Side-chain changes in a nanobody against a type 11 methyltransferase

Target, a type 11 methyltransferase from Gammaproteobacteria: MTDGEGITYRCEDLQNLTLAANSCELVYSSLALHYLPDIAPLLATVYRALTPGGVLVFSAEHPIYTAPLQQGWRLDENGQKSWPVSHYQQEGERISNWFADGVKKQHRKLGSWINALVAAGLVIEHVDEWGPTAEQIAANPALDEEKERPMIFLLRARKPA

Starting nanobody: QVQLQESGGGLVQPGGSLRLSCAASGSFLIVLAMGWYRQAPGKQREQVATIISDIGTDYADSVKGRFTISRDNAKNTVYLQMNSLKPEDTAVYYCNAEPLFPDPRSRHSWGQGTQVTVSS

Predicted complex (target, then binder):
């Protein structure tokens, strides 16, 4: 929470992160892990840093969202939006211009996310594939398209006690 | 452009209770995480409690068991119930909110804070 911007500055900074063993009851990562080419070293670092029974909570861009090589809605003849999930099986680099041109991110299949957490020894407790509520859409109609597919997921995983 | 307004502070005797509120408003974005931080005179701002969507809460060791964070997502409002207050809880309490879709050009803003004073 505090100074999260310093941690997400560069992907190599996260890959080189060190934490004292058994020092954290909660590790929180917001929208950062999808920039790492390989999350296994970071997950191992997090596992060692968590106290027994401690949790990792993170948010990341969803595999459905990251899959296409060219992101964007497709409109059919009736004006209905769909999100192409093309190239889903092709993991690896994707280019994003969301807030700055040429930002590199990584597409991982759902299984790759799950298996990385399992291999690190973490127990997945909850996954939230975020979508807006009707109340949120009423307050901000630009969110209406977000009901069609999850852009982001949140996940809680626990180090066994 | 998220505006954060803290309220509910005040003067209270040791052992007393207060409930802080923080409402997020303005160019309203979906808020992923909300939290409370505090800063005593001459000290660095420290985390007190954080709530992340409906999937996680975290508390500083010094307040565990005495403070409870909760949120009302429909109102984008976070609450901090502070029980069994001690003089060392005296500080200005600040709310922080993390939007779901951060824009690097958008700064997280801190409100003016709300003073909590625990003294006899």
């Amino acid at each position: 929470m505090t100074d999260g911007e310093g941690i997400t500055y560069r992907c190599e900074d996260l890959q080189n992160l060190t934490l004292a063993a058994n020092s954290c009851e909660l590790v929180y990562s917001s929208l950062a892990l999808h920039y790492l080419p390989d999350i296994a070293p970071l997950l191992a670092t997090v596992y060692r840093a968590l106290t027994p029974g401690g949790v990792l909570v993170f948010s990341a861009e969803h595999p459905i969202y990251t899959a296409p090589l060219q992101q964007g809605w497709r409109l059919d003849e009736n004006g209905q939006k769909s999100w192409p999930v093309s190239h889903y099986q092709q993991e690896g680099e994707r280019i994003s211009n969301w807030f700055a041109d040429g930002v590199k991110k990584q597409h991982r299949k759902l299984g790759s996310w799950i298996n990385a957490l399992v291999a690190a020894g973490l127990v997945i407790e909850h996954v939230d594939e975020w979508g807006p509520t009707a109340e949120q859409i009423a307050a901000n109609p630009a969110l209406d398209e977000e009901k069609e597919r999850p852009m982001i997921f949140l996940l809680r995983a626990r180090k066994p006690a | 452009q998220v505006q954060l307004q803290e309220s509910g502070g005040g003067l209270v005797q040791p052992g007393g209770s207060l409930r802080l509120s923080c409402a997020a408003s303005g160019s309203f974005l979906i808020v992923l995480a909300m939290g409370w931080y505090r800063q005593a005179p001459g000290k660095q701002r420290e985390q007190v409690a954080t709530i992340i969507s409906d999937i996680g809460t975290d508390y500083a060791d010094s307040v565990k068991g005495r403070f409870t964070i909760s949120r009302d997502n429909a109102k984008n409002t976070v609450y901090l119930q502070m029980n069994s207050l001690k003089p060392e809880d005296t500080a200005v309490y600040y709310c922080n909110a993390e939007p779901l879709f951060p824009d690097p050009r958008s700064r997280h803003s801190w409100g003016q804070g709300t003073q909590v004073t625990v003294s006899s």

The site centred on target strands bearing Tyr28, Val57 and Leu154, bordered by loops carrying Trp98, Phe99 and Trp130. All three CDRs of the nanobody reached it. Residues are numbered sequentially along each chain, not by an antibody scheme. Every structure and every shift in binding described here was computed, and none was measured. Each mutant was made from the best design so far and compared with it.

1. L100H, in CDR3, left predicted affinity about the same and was not kept. Leucine had packed against the target's Trp130 and Ile152, whereas the more polar histidine lay against target Leu31 in a shifted pose. New contacts from CDR1 may have offset those lost.

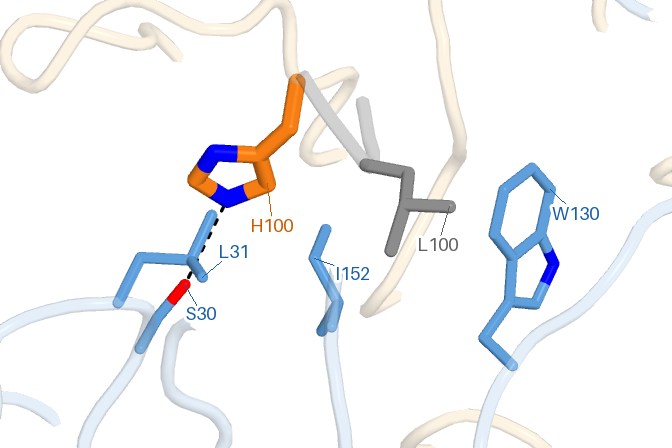
L100H near target Leu31, Trp130 and Ile152, with the old side chain gray, the new one orange and target residues blue. Each close-up shows one of several predicted models, with close polar atoms joined by dashes; the description keeps to bonds found in a majority of the models.

2. G56Q was predicted to strengthen binding and was carried forward. This CDR2 glycine had made no lasting contact, but glutamine reached the target's Leu26 and Val57. Although its tip is polar, glutamine has methylene groups that probably covered this hydrophobic patch.

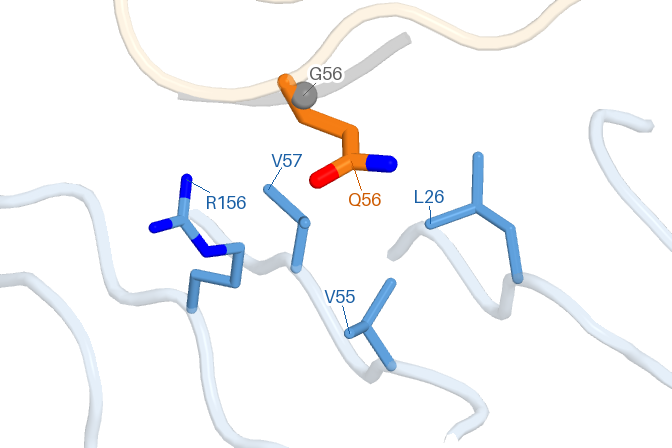
G56Q with target Leu26, Val55, Val57 and Arg156.

3. L32V, in CDR1, made little difference to predicted binding, so leucine stayed. It had rested on the target's Leu154, while the shorter valine only grazed that residue and Tyr28. The binder's Phe101 gained contact with target Ile152, perhaps compensating.

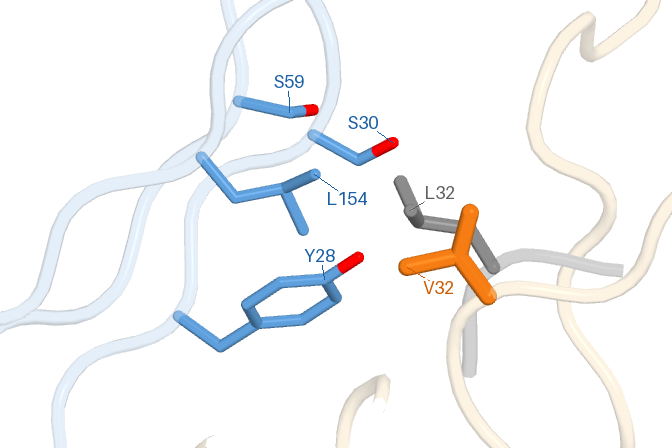
L32V with target Tyr28, Ser30, Ser59 and Leu154.

4. With E98R, predicted affinity decreased, and the change was dropped. Glu98, in the binder's CDR3, had hydrogen-bonded to the target's Tyr28 and Ser30 and packed against the tyrosine. Arginine engaged target Thr8 instead. The two hydroxyl groups apparently suited a carboxylate acceptor better than a long, positively charged donor.

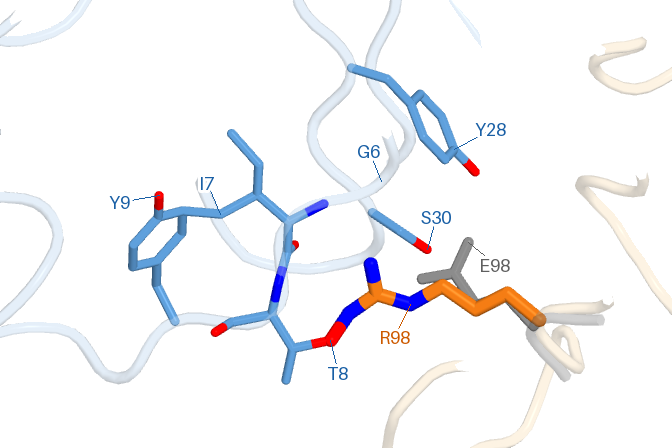
E98R with target Thr8, Tyr28 and Ser30.

5. L29V/S53N ranked about level with the best design so far and was set aside. In CDR1, valine lost the leucine's faint touch on target Asn140. In CDR2, asparagine hydrogen-bonded to target Asp128, which serine had only brushed. An added hydrogen bond need not help, since its partners must first give up bonds to water.

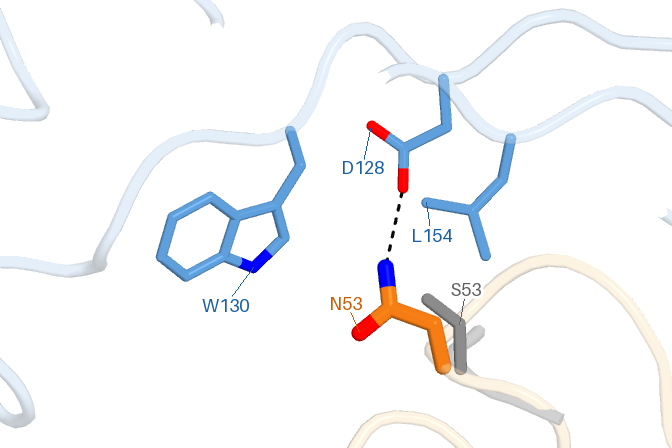
S53N with target Asp128, Trp130 and Leu154.

6. I52T/S53A was predicted to weaken binding greatly and was discarded. The mutant could not be placed reliably on the target, so its contacts were unknown. The binder's Ile52 had covered target Tyr28 and Val57, while its Ser53 had scarcely made contact. A smaller, polar residue at 52 was thus a plausible cause, though neither change was tried alone.

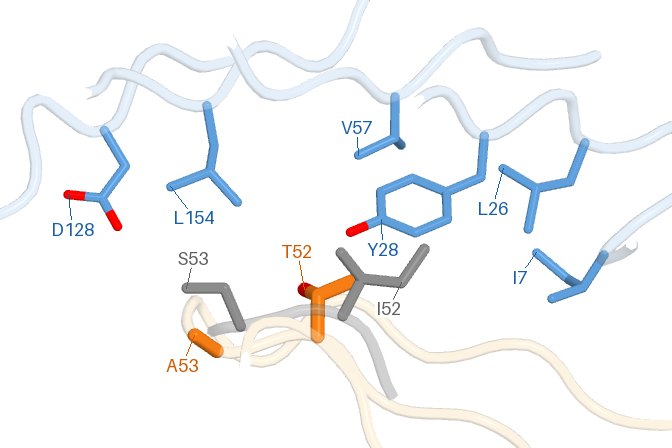
I52T/S53A laid onto the earlier pose, with target Tyr28, Val57, Asp128 and Leu154.

7. L29T/I52F/E98N ranked lower and was not kept. Threonine, like leucine before it, just reached target Asn140. In a shifted pose, phenylalanine retained the isoleucine's contacts and added target Leu26. The shorter, neutral asparagine, however, lost the glutamate's hydrogen bonds to target Tyr28 and Ser30. That loss echoed mutant 4, but the other changes could have contributed.

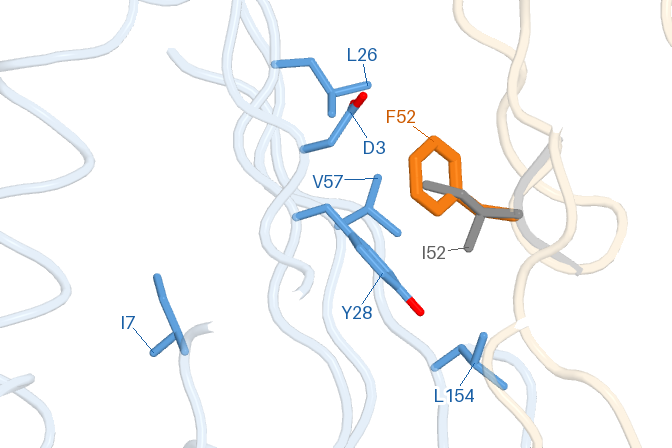
I52F with target Leu26, Tyr28, Val57 and Leu154.

8. I55L/R107L was expected to enhance affinity and became the best design so far. In CDR2, Leu55 exchanged contact with the target's Val57 for Leu155, keeping His126, Leu154 and a backbone hydrogen bond to Arg156. The binder's Phe101 also gained target Leu143 and Glu146. Neither residue at CDR3 position 107 made steady contact, which pointed to position 55 without proving it responsible.

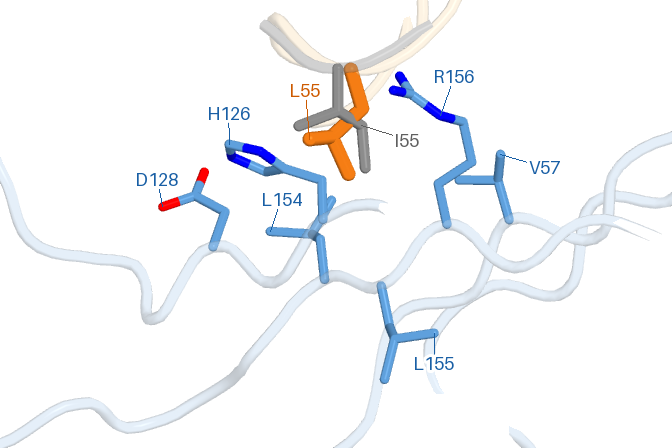
I55L with target Val57, His126, Leu154, Leu155 and Arg156.

9. For D58R/F101M, predicted affinity fell sharply, and both changes were rejected. Arginine in CDR2 lay against target Leu26, as aspartate had. In CDR3, phenylalanine had contacted the target's Trp130, Leu143, Glu146 and Met151, but methionine merely skimmed target Leu31, and the pose moved. Losing the broad aromatic ring probably mattered, although the charge reversal could not be excluded.

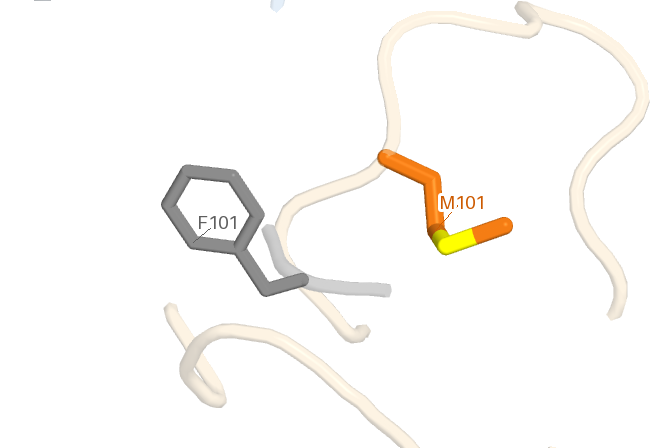
F101M, with the old binder laid onto the new pose and no target residue close enough to draw.

10. L55I was predicted to diminish binding, so leucine remained. Isoleucine regained target Val57 but lost Leu155. The binder's Phe101 also left target Trp130 and Leu143, and its Lys64 lost a salt bridge to target Glu25. This single reversal showed that leucine was favored in this background, perhaps because its branch, farther from the backbone, seated the binder differently.

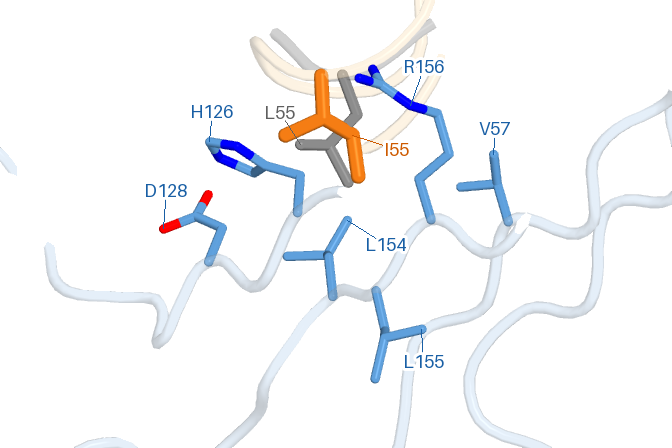
L55I with target Val57, His126, Leu154, Leu155 and Arg156.

11. A33K/L55Y ranked far lower and was discarded. No dependable pose emerged. Ala33, in CDR1, had sat against target Tyr28, where a long, charged lysine might not fit. Tyrosine could likewise have crowded target His126 and Leu154. The two effects could not be separated.

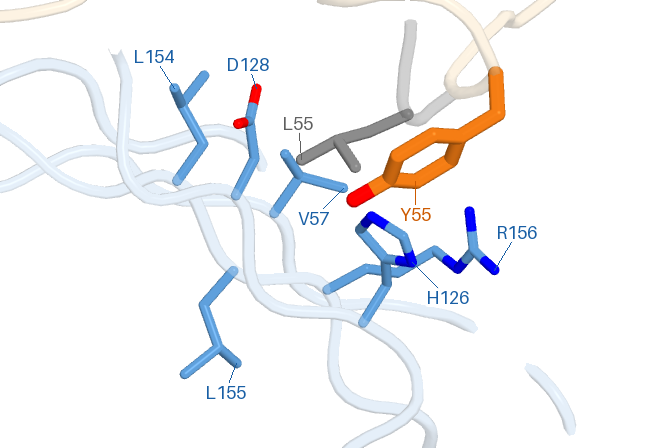
L55Y laid onto the earlier pose, with target His126, Leu154, Leu155 and Arg156.

12. L55I/Q56T was expected to reduce affinity and was dropped. Isoleucine kept the target's His126 and Arg156 but lost Leu154 and Leu155, while the shorter threonine kept target Val57 but lost Leu26. Both changes thinned CDR2 packing. Since L55I alone had already ranked lower, the threonine's share was uncertain.

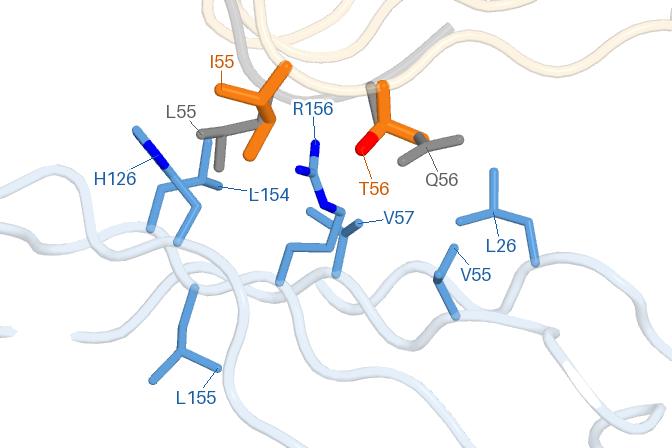
L55I/Q56T with target Leu26, Val57, His126, Leu154 and Arg156.

13. I30T/L55I/P104A was predicted to boost binding, and all three changes were carried forward. In CDR1, Thr30 kept target Trp130 but gave up Gln136 and Leu143. Ile55 traded target Leu154 and Leu155 for Val57. In CDR3, Ala104 met target Glu61 and Met151, whereas proline had touched Leu31, Trp98 and Phe99. The pose shifted, bringing the binder's Leu29 onto target Trp130, Leu143 and Met151, while its Phe101 left the first two. Given mutant 10, the gain probably came from the smaller residues at 30 or 104 permitting this rearrangement.

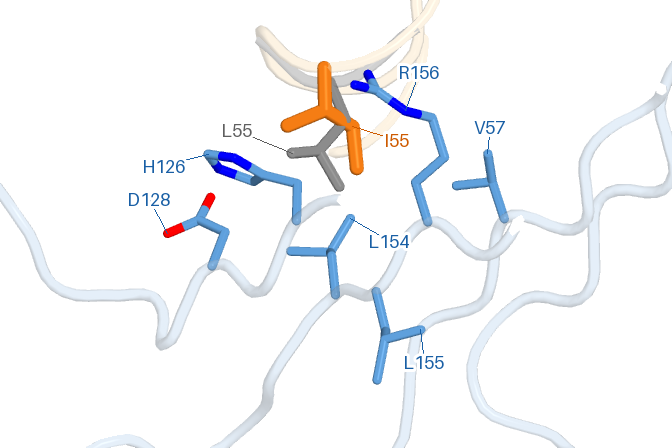
L55I with target Val57, His126, Leu154, Leu155 and Arg156.

14. With S53Y/P99V, predicted affinity increased, giving a new best design so far. Ser53 had by now formed a hydrogen bond to target Asp128. Tyrosine instead hydrogen-bonded to target Trp130 and Gln136 and packed against the tryptophan, while the binder's Ile55 gained packing on target Leu154, Leu155 and Arg156. CDR3 position 99 made no stable contact with either side chain. The tyrosine's ring and hydroxyl offered the likelier explanation, though valine might have altered the loop.

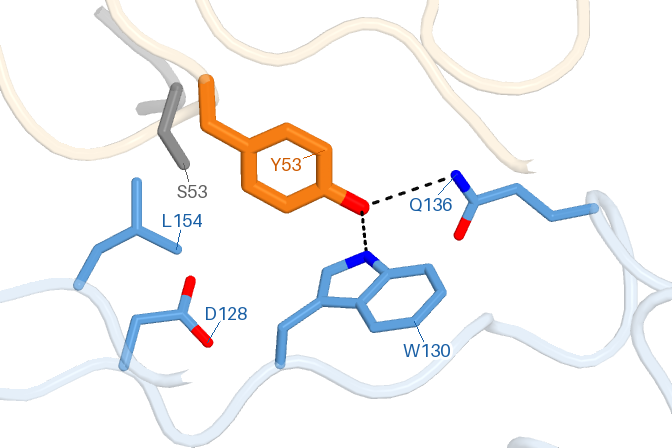
S53Y with target Asp128, Trp130, Gln136 and Leu154.

15. L29D/E98D was predicted to weaken binding and was not kept. Asp29 retained target Leu143, lost Trp130 and Met151, and brought a negative charge near Glu146. The binder's Asp98 preserved the hydrogen bonds to target Tyr28 and Ser30 but no longer packed on the ring. Charge repulsion and reduced hydrophobic contact could both have contributed.

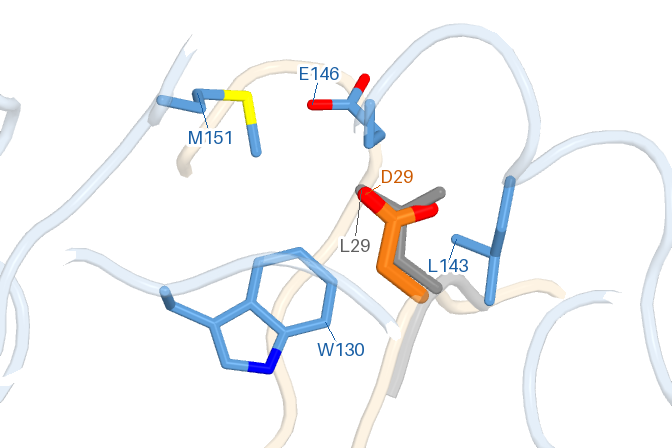
L29D with target Trp130, Leu143, Glu146 and Met151.

16. I55M left predicted binding essentially unchanged, so isoleucine stayed. Flexible methionine kept all the isoleucine's contacts and added target Val57 and Asp128. The binder's Asp54 gained a hydrogen bond to target His126 but also approached the like-charged Asp128, possibly cancelling any benefit.

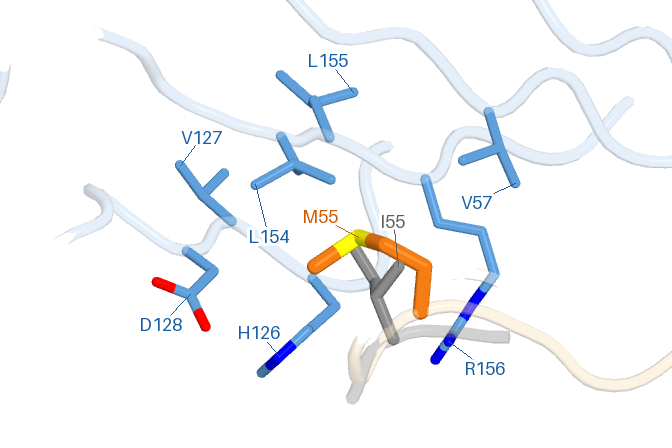
I55M with target Val57, His126, Asp128, Leu154 and Arg156.

17. I55W/R105K ranked lower and was rejected. In CDR3, lysine packed against target Phe99 as arginine had. Tryptophan added target Val57 and a hydrogen bond to Asp128 but lost Leu155, and the binder's Tyr53 lost its hydrogen bond to target Trp130. The bulky indole may have disturbed that neighbor, although it was not tried alone.

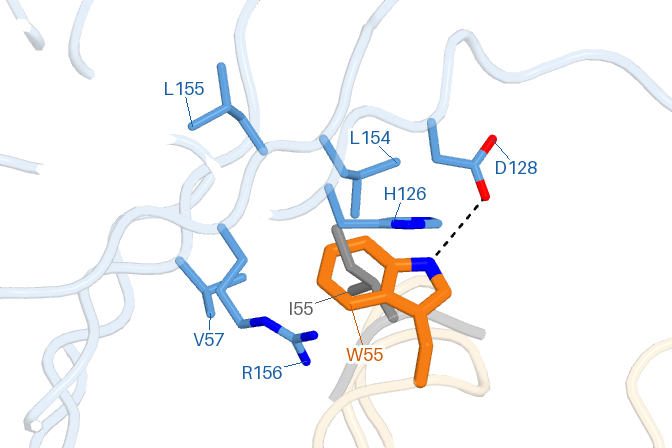
I55W with target Val57, His126, Asp128, Leu154 and Arg156.

The best design overall was mutant 14, which carried I30T/S53Y/G56Q/P99V/P104A/R107L relative to the start. It had a confidently modelled interface and was predicted to bind far more strongly than the starting nanobody.

Final nanobody: QVQLQESGGGLVQPGGSLRLSCAASGSFLTVLAMGWYRQAPGKQREQVATIIYDIQTDYADSVKGRFTISRDNAKNTVYLQMNSLKPEDTAVYYCNAEVLFPDARSLHSWGQGTQVTVSS

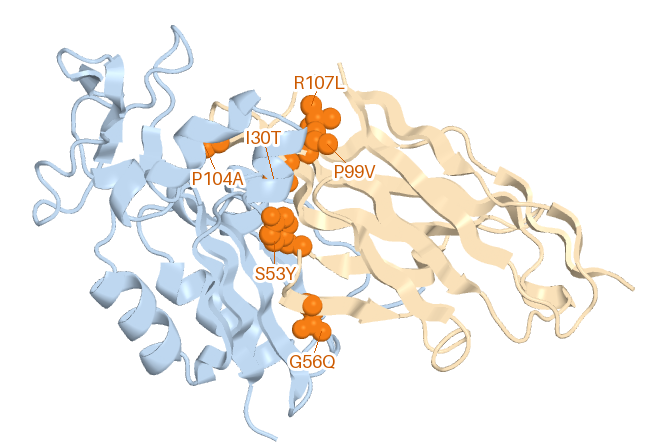
The final complex, with the target pale blue, the binder pale orange and side chains differing from the start as orange spheres.

The predictions favored a binder that covered two largely hydrophobic areas. On the target's strands, CDR2 supplied a hydrophobic residue at 52 against Tyr28 and Val57, and a glutamine at 56 long enough to reach Leu26. Binder position 55 suited a medium-sized nonpolar side chain against target His126 and Leu154, with a backbone hydrogen bond to Arg156. Leucine outranked isoleucine in one background, and methionine matched isoleucine in another. Around target Trp130, the favored arrangement placed the binder's Leu29 and Tyr53, accompanied by small residues at 30 and 104. Glutamate at binder position 98 provided the preferred partner for the hydroxyls of target Tyr28 and Ser30.

The predictions argued most directly against arginine at binder position 98. Less certainly, because the changes came in combinations, they disfavored an acid at 29 near target Glu146, lysine at 33, a small polar residue at 52, aromatic bulk at 55, and removal of the ring at 101 in a pose that used it. Extra contacts alone did not reliably raise predicted affinity.